Interviewer: The target is a DUF4440 domain-containing protein from Burkholderiaceae.

Target sequence: MATHLTEQEQQVLMPLEALLEGIRRRDRDAMMAQVMPEGGATIIRAGRVLHYSLRALIERPFLEGDADEQIYDPVILIDHDIAVIWASYKFFLNGALHHWGTDVVNLVCQGDGKWLIAGIADNSRT

Starting nanobody, numbered sequentially along the chain: QVQLVESGGGLVQAEGSLRLSCLVSGDIPSIDTMGWYRQAPGKQREFVARIYSSDLTFYADSVRGRFTISKDNSKKTLYLQMGSLQPEDTAVYYCRLFGGGGYWGQGTQVTVSS

Backbone model:
């Protein structure tokens, strides 16, 4: 039996999937279009907590090779103009699993009804 | 080795329907997220629809309400039911299995005449 997203859940998930497609295409403009650039990113890597703006995160050099981040079975919670996505992810580099973890993405609805990513937190394991 | 083979494409009149199939074969432990993409002449390949392992579905805005993605795990087959087709839906449609570097089929042509 298929599980359908509500229209609102579809719209909330779309910026995240577009951001991930931007990573695959190495398309910073497409990625930047999905976020509030002044928003925060909290990245946990090798026991360290790193903080960036979303602009700074997107402007970091791309890893060499074909990068592909895939999310799995996202959970979406929405209250009016605020939303959160909780999703497991796997990051592949040149077809090989590079690292994996959990993406926690918060979003806000703009005055025109568009959802933008306002913050990201993730962790990473190998 | 994983292989994806699309079928079901063809020529159809506007407002018509087609059902695409994608058969997954090869040595993989499980099928996870799958999707459909399309590429019109002179354009980049674009996302059409995705189905997660939980059977949750997600669509591009341009096809939402007209297309339905589904899968049959026992037949290792992904489907795309396309309705209310328009000329702008003309493209080569590709099946994708997520995981690794991404597995792609060879594509099946869909042509929608006015």
């Amino acid at each position: 039996m298929a599980t359908h997203l509500t229209e609102q859940e579809q719209q909330v998930l779309m910026p995240l999937e577009a951001l991930l497609e931007g990573i695959r295409r190495r398309d910073r403009d497409a990625m930047m279009a999905q976020v509030m650039p002044e928003g925060g990113a909290t990245i946990i890597r090798a026991g360290r907590v790193l903080h960036y703006s979303l602009r700074a995160l997107i402007e970091r050099p791309f890893l060499e090779g074909d990068a592909d981040e895939q999310i799995y079975d996202p959970v979406i919670l929405i209250d009016h103009d605020i939303a959160v996505i909780w999703a497991s992810y796997k990051f592949f580099l040149n077809g090989a699993l590079h690292h994996w973890g959990t993406d926690v993405v918060n979003l806000v609805c703009q005055g025109d009804g568009k959802w933008l990513i306002a913050g990201i937190a993730d962790n990473s394991r190998t | 080795q994983v292989q994806l083979v699309e079928s079901g494409g063809g020529l159809v009149q506007a407002e018509g329907s087609l059902r695409l199939s994608c058969l997954v074969s090869g040595d993989i432990p499980s099928i996870d997220t799958m999707g459909w993409y399309r590429q019109a002449p002179g354009k980049q390949r674009e996302f059409v629809a995705r189905i997660y392992s939980s059977d949750l579905t997600f669509y591009a805005d341009s096809v939402r309400g007209r297309f339905t993605i589904s899968k049959d795990n026992s037949k290792k087959t992904l489907y795309l039911q396309m309705g209310s087709l328009q000329p702008e839906d003309t493209a080569v449609y590709y099946c994708r299995l997520f995981g690794g570097g991404g597995y792609w089929g060879q594509g099946t042509q869909v042509t929608v005449s006015s």

Designer: Every structure and outcome here is computed, with effects derived by comparing predicted interfaces rather than by measurement.

Interviewer: Give a verdict on the binder's Phe58 to Leu, in CDR2: tighter, looser or the same?

Designer: Tighter, by prediction, so this mutant becomes the parent. Leucine gives up the ring's contact with target Leu5 but still rests against the helix residues Gln10, Leu13, Met14 and Glu17. Binder Phe47 takes over from Asp61 against Met14, and binder Arg64 gains a hydrogen bond to Gln10. A smaller hydrophobic side chain may let its neighbours settle closer.

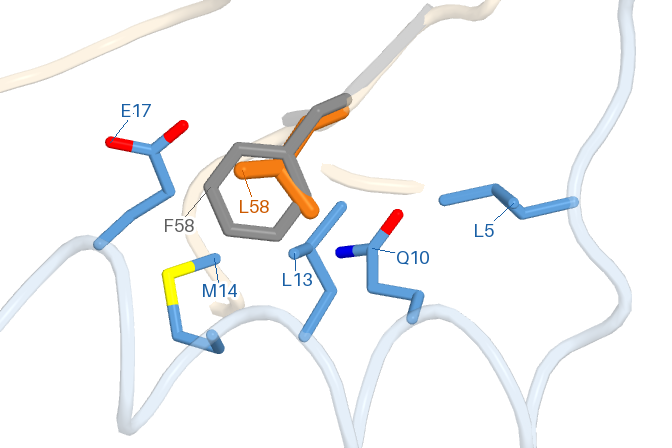
Phe58 to Leu near target Leu5, Gln10, Leu13, Met14 and Glu17, with the old side chain gray, the new one orange and the target's residues blue. Here and below, any dashes link polar atoms that lie close in one sampled model; only those that persist from model to model count as bonds in the text.

Interviewer: How do Tyr52 to Trp and Leu58 to Trp, both in CDR2, alter the interaction?

Designer: The predicted interaction is greatly diminished. Position 52 trades its hydrogen bond to target Glu17 for one to the Ile71 backbone, while position 58 regains Leu5 but leaves Met14. The binder's framework also loses its hydrogen bonds to target Arg25. The larger rings probably shift the binder, though either could be responsible.

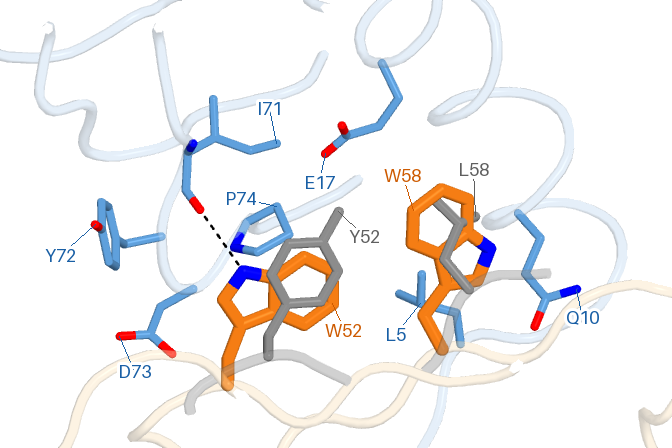
Tyr52 to Trp and Leu58 to Trp near target Leu5, Gln10, Glu17 and Ile71 through Pro74.

Interviewer: Do Arg50 to Lys in CDR2 and Gly100 to Tyr in CDR3 reduce the binder's hold?

Designer: No, the modelled hold is about the same, and the parent stays. Lysine preserves the salt bridge to target Glu17 and the like charge near Arg24. Tyrosine leans on target Phe92, which glycine only grazed, but binder Gly99 loses its backbone hydrogen bond to Gln70.

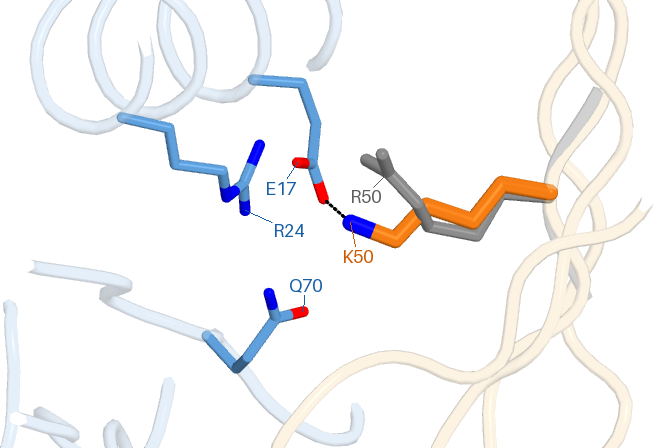
Arg50 to Lys near target Glu17, Arg24 and Gln70.

Interviewer: Do Leu56 to Ile and Thr57 to Leu, in CDR2, weaken or strengthen the grip?

Designer: They are predicted to strengthen it, and both carry forward. Isoleucine touches the same target loop residues, Thr3, Leu5 and Pro74. Leu57 keeps the backbone hydrogen bond to Thr3 and adds contact with Ala2, although binder Arg64 loses its bond to Gln10. Covering more of the target's N-terminus may help, but neither replacement can be credited alone.

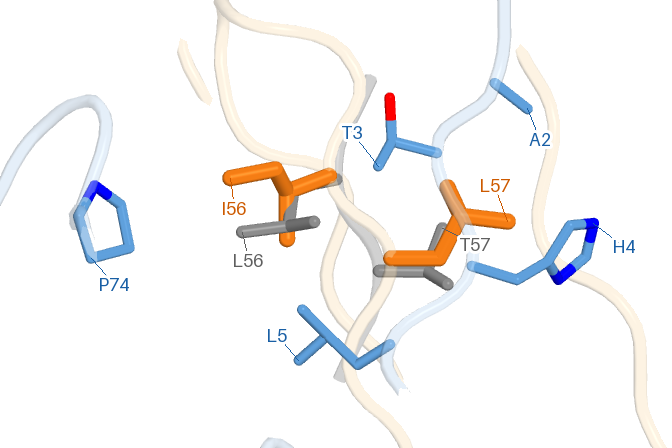
Leu56 to Ile and Thr57 to Leu near target Ala2 through Leu5 and Pro74.

Interviewer: Describe how the mutant with Ile56 to Glu and Leu57 to Met binds compared with the parent.

Designer: It is expected to bind far more weakly, and its position on the target is uncertain. Ile56 lay against target Thr3, Leu5 and Pro74, and Leu57 against Ala2. Putting a charge into that largely nonpolar patch is the likelier problem, though methionine may contribute.

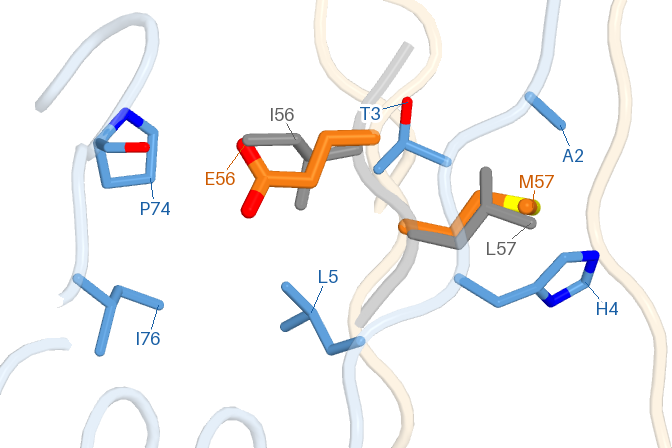
Ile56 to Glu and Leu57 to Met, laid onto the parent's pose, near target Ala2 through Leu5, Pro74 and Ile76.

Interviewer: What is the verdict on Ile56 to Leu with Gly100 to Pro?

Designer: Much the same predicted binding, so neither is kept. Leucine meets target Thr3, Leu5 and Pro74 just as isoleucine does. Proline, which has no backbone hydrogen to donate, swaps glycine's hydrogen bond with target Gln70 for contact with Phe92, perhaps an even trade.

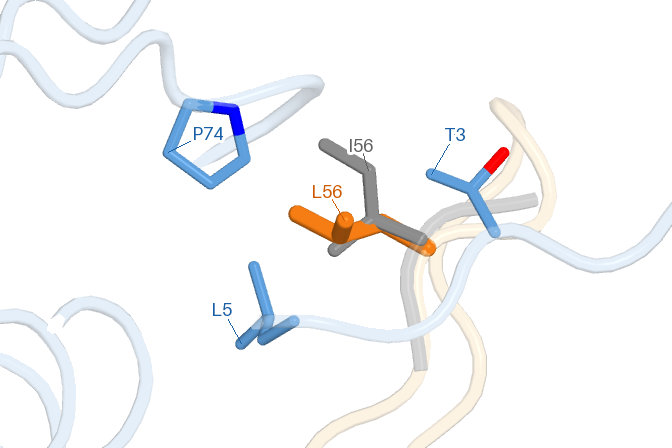
Ile56 to Leu near target Thr3, Leu5 and Pro74.

Interviewer: How does the interaction respond to Ile56 to Pro with Gly101 to Ser in CDR3?

Designer: It is sharply diminished in the prediction, with no dependable placement of the binder. Proline could distort the stretch of CDR2 whose backbone pairs with target Thr3. Gly101 only skims target Asp68, Gln70, Phe92 and Gly95, but its flexibility might matter to CDR3.

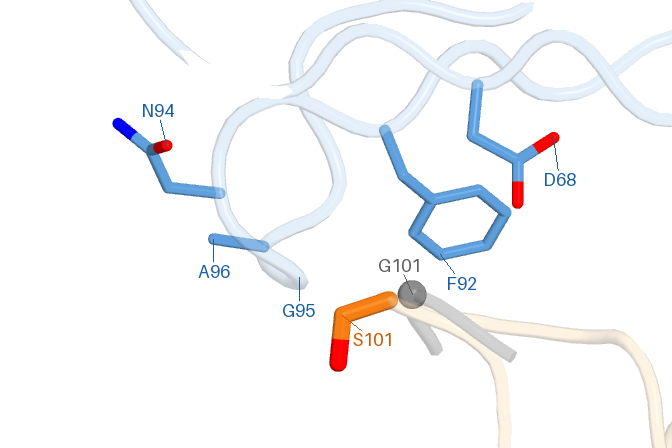
Gly101 to Ser, laid onto the parent's pose, near target Asp68, Phe92, Asn94, Gly95 and Ala96.

Interviewer: Does Leu58 to Met reduce the hold?

Designer: Yes, the computed hold is reduced. Methionine keeps target Gln10, Leu13 and Met14 and also reaches Glu17, while binder Arg64 regains its bond to Gln10 and Ile56 slips off Thr3. Those contacts don't clearly explain the loss; leucine's compact, branched shape may simply fit the helix better.

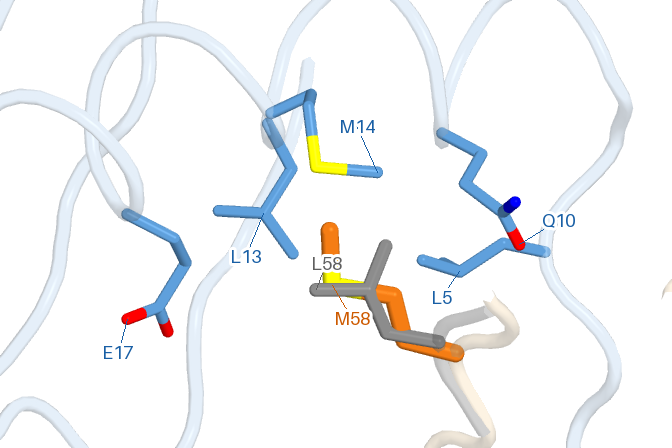
Leu58 to Met near target Leu5, Gln10, Leu13, Met14 and Glu17.

Interviewer: Does Leu57 to Gln weaken or strengthen the grip?

Designer: Neither, the predicted grip is essentially unchanged, and leucine stays. Glutamine loses the contact with target Ala2 and only brushes Thr3 and Leu5. The backbone bonds from binder positions 55 and 57 to Thr3 also disappear. The contacts don't reveal why this costs so little.

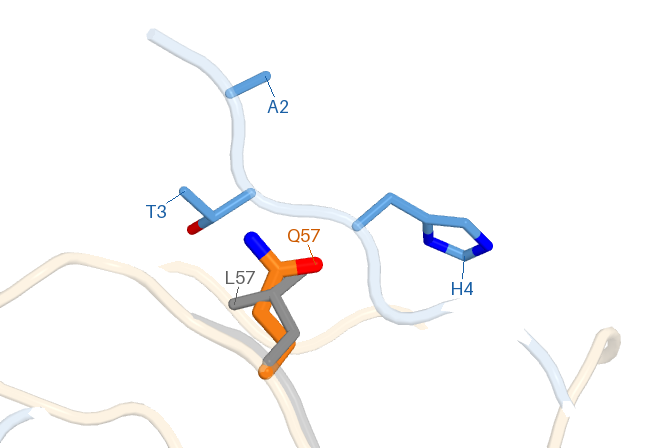
Leu57 to Gln near target Ala2, Thr3 and His4.

Interviewer: How does Ile56 to Val with Phe98 to Thr, in CDR3, compare with the parent?

Designer: It is modelled to bind about as well, so the parent stands. The shorter valine keeps target Thr3 and Leu5 but not Pro74, and threonine still meets Gln70. Binder Ser53 and Ser54 lose their hydrogen bonds to Asp73, while Thr33 and Ser53 form new ones to the backbone of Ile71 and Tyr72, which may compensate.

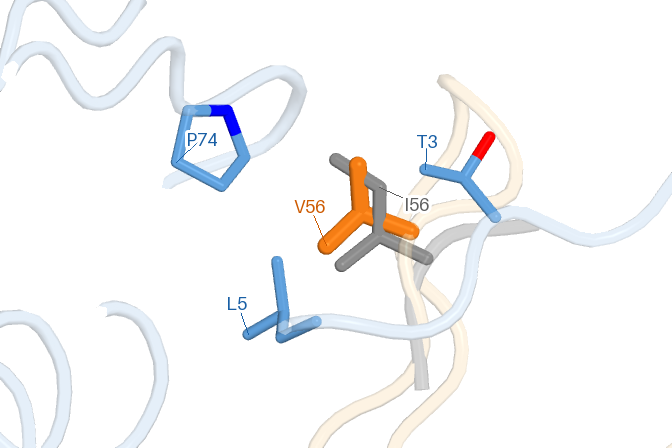
Ile56 to Val near target Thr3, Leu5 and Pro74.

Interviewer: Tighter, looser or the same for Ser54 to Arg, in CDR2?

Designer: Looser, as predicted here. Serine hydrogen-bonds to target Asp73 through both backbone and side chain. Arginine might seem a natural partner for aspartate, yet it forms no salt bridge and hardly reaches Asp73, and binder Ile56 leaves Thr3 and Pro74. This close approach seems to suit a short side chain.

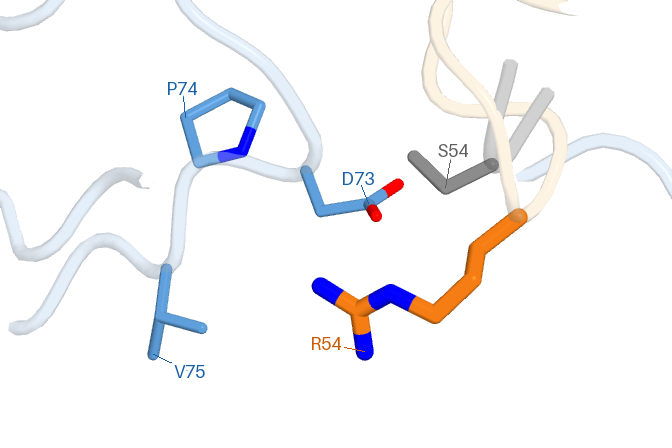
Ser54 to Arg near target Asp73, Pro74 and Val75.

Interviewer: How do Thr33 to Asn in CDR1 and Asp55 to Gly in CDR2 alter the interaction?

Designer: The predicted interaction is enhanced, making this the new parent. Asparagine sits against target Tyr72, which threonine scarcely reached. Glycine gives up Met1 but keeps the backbone bond to Thr3. Binder Arg50 moves away from the like charge of Arg24 and bonds to the Ile71 backbone. Binder Gly99 gains a bond to Tyr72 and Trp104 meets Arg24, while Arg45 loses its bond to Arg25. The pair appears to seat the binder better along the target's strand.

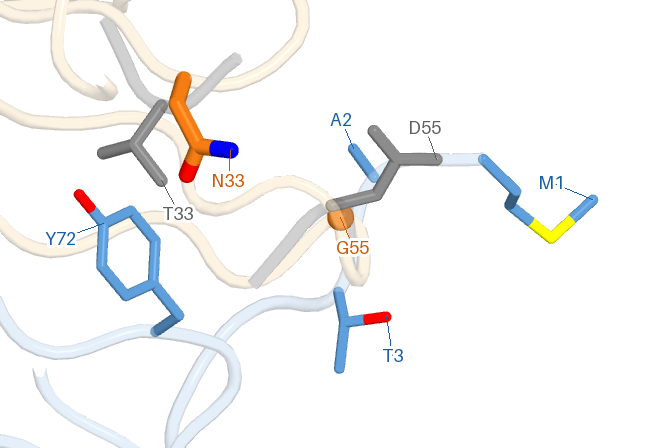
Asp55 to Gly and Thr33 to Asn near target Met1, Ala2, Thr3 and Tyr72.

Interviewer: Is the hold reduced by Ser54 to Thr with Leu57 to Ser?

Designer: Yes, the modelled hold is weaker. Threonine still touches target Asp73 but lacks the backbone hydrogen bond. Serine adds a bond to the Thr3 backbone yet abandons Ala2. Hydrogen bonds along the target's strand also reshuffle, with binder Arg50 leaving Ile71 for Gln70. Since glutamine at 57 lost Ala2 harmlessly, position 54 is suspect, though not isolated.

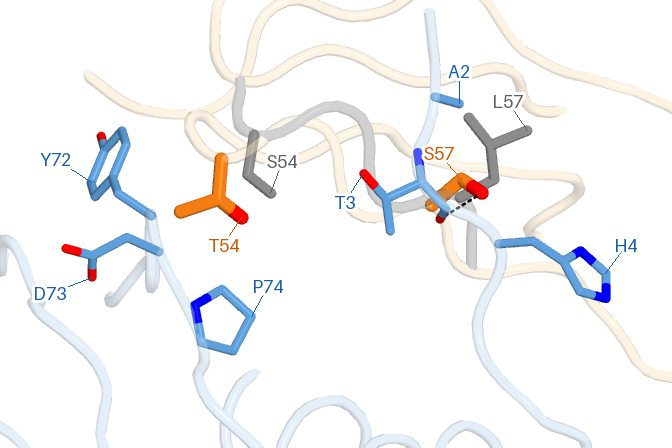
Leu57 to Ser and Ser54 to Thr near target Ala2 through His4 and Tyr72 through Pro74.

Interviewer: Do Tyr59 to Ile in CDR2 and Phe98 to Leu weaken or strengthen the grip?

Designer: They weaken the predicted grip considerably. Ile59 retains the backbone bond to target Gln10, and Leu98 keeps contact with Gln70 and adds a backbone bond to it. However, binder Arg96 loses its salt bridge to Asp68, Gly99 loses its bonds to Gln70 and Tyr72, and Arg50 again approaches Arg24. The damage seems indirect, largely through a displaced CDR3.

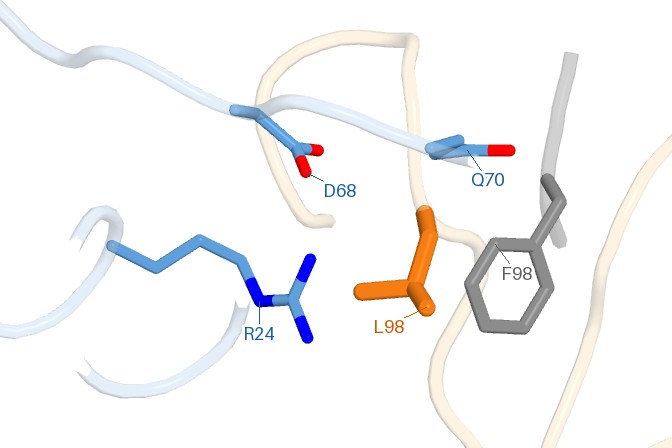
Phe98 to Leu near target Arg24, Asp68 and Gln70.

Interviewer: Describe how the mutant with Asn33 to Phe and Gly101 to Lys compares with the parent.

Designer: Its expected binding is far weaker, and no reliable complex emerges. Asn33 already touches target Tyr72, so a ring may crowd that spot. Gly101 makes only glancing contacts, but both mutants that replace it fare badly. That hints at a need for glycine, although each carries another replacement.

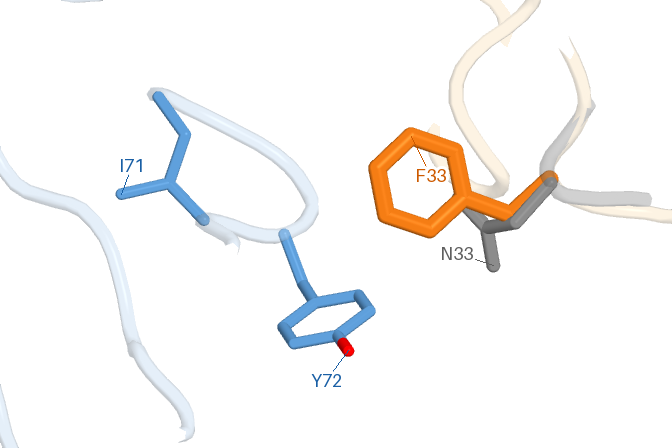
Asn33 to Phe, laid onto the parent's pose, near target Ile71 and Tyr72.

Interviewer: Give a verdict on Ser53 to Ala with Leu57 to Tyr, both in CDR2.

Designer: Much looser in the prediction. Tyrosine preserves leucine's contact with target Ala2 and the backbone bond to Thr3. Alanine has no hydroxyl to bond with Asp73, and binder Arg50 loses its bond to Ile71. The missing hydroxyl is a plausible cause, perhaps because Ser53 finds no substitute partner as it did in the Val56 mutant, but tyrosine's bulk could also matter.

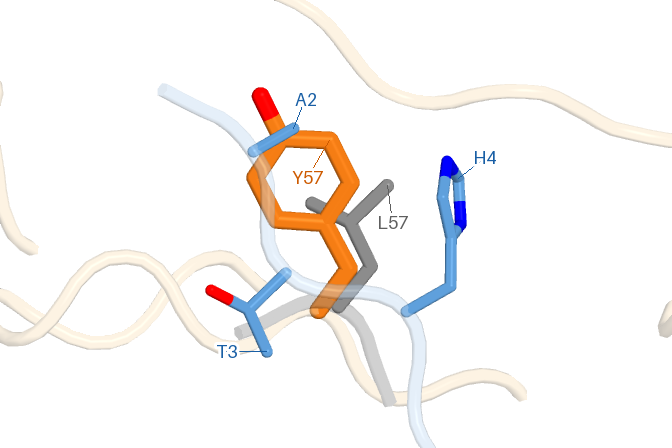
Leu57 to Tyr near target Ala2, Thr3 and His4.

Interviewer: How does Leu58 to Glu alter the interaction?

Designer: The computed interaction is greatly diminished, and the binder adopts a different pose. Leucine nestles among target Gln10, Leu13, Met14 and Glu17, whereas glutamate makes no consistent contact. A negative charge is probably unwelcome against hydrophobic residues and beside Glu17.

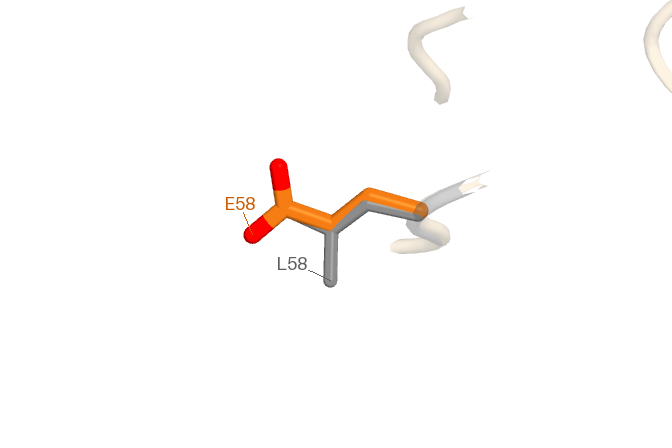
Leu58 to Glu, with the old binder laid onto the new pose and no target residue close enough to be drawn.

Interviewer: Do Leu58 to Asn and Arg96 to Gln, in CDR3, reduce the hold?

Designer: Yes, the predicted hold falls steeply, and the pose becomes uncertain. Asparagine offers a polar group where leucine covered target Leu13 and Met14. Glutamine removes a like charge near Arg24, but also the charge needed for the salt bridge to Asp68. Either loss could account for it.

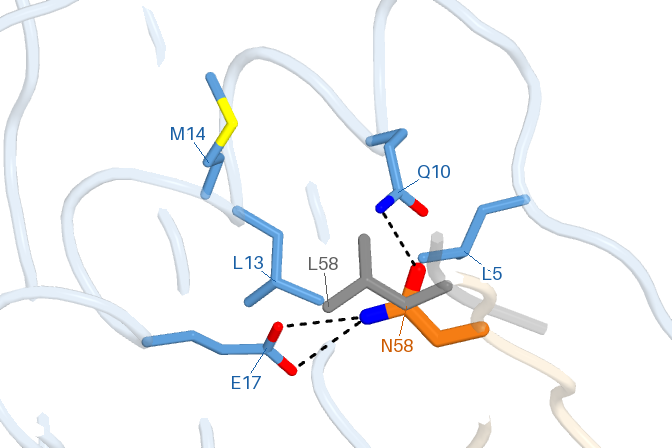
Leu58 to Asn near target Leu5, Gln10, Leu13, Met14 and Glu17.

Interviewer: Which design is best overall?

Designer: The one carrying Thr33 to Asn, Asp55 to Gly, Leu56 to Ile, Thr57 to Leu and Phe58 to Leu. It is predicted to bind far better than the start, with a confidently modelled interface.

Its sequence is: QVQLVESGGGLVQAEGSLRLSCLVSGDIPSIDNMGWYRQAPGKQREFVARIYSSGILLYADSVRGRFTISKDNSKKTLYLQMGSLQPEDTAVYYCRLFGGGGYWGQGTQVTVSS

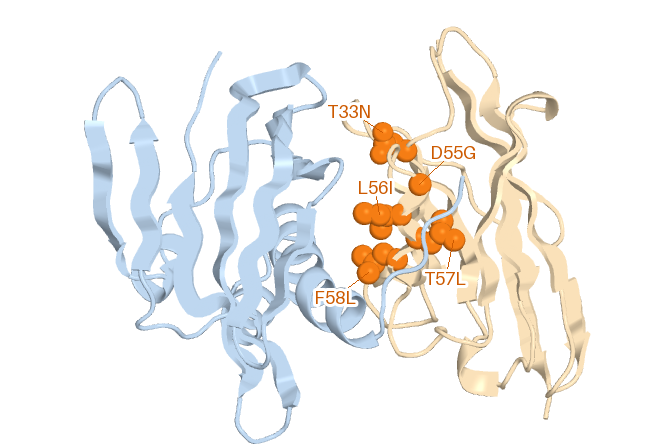
The final complex, with the target pale blue, the binder pale orange and the side chains that differ from the start as orange spheres.

Interviewer: What does this target want from a binder?

Designer: The predictions favor an interface led by CDR2. The clearest preference is leucine at binder position 58, against the helix bearing Leu13 and Met14. It beats phenylalanine and methionine, and glutamate is especially poor. Position 56 suits a branched hydrophobic residue against target Thr3 and Leu5, while 57 accepts leucine or glutamine.

Around that core, they favor Tyr52 and a positive charge at 50 facing target Glu17, and small serines at 53 and 54 beside Asp73. Asn33 and Gly55 help as a pair. CDR3 does best with Arg96 reaching target Asp68 and its backbone bonding to Gln70 and Tyr72.

Avoid a charge at 58 and arginine at 54. On the less certain evidence of paired replacements, also avoid glutamate or proline at 56, tryptophan at 52 and 58, a ring at 33, and replacing Gly101.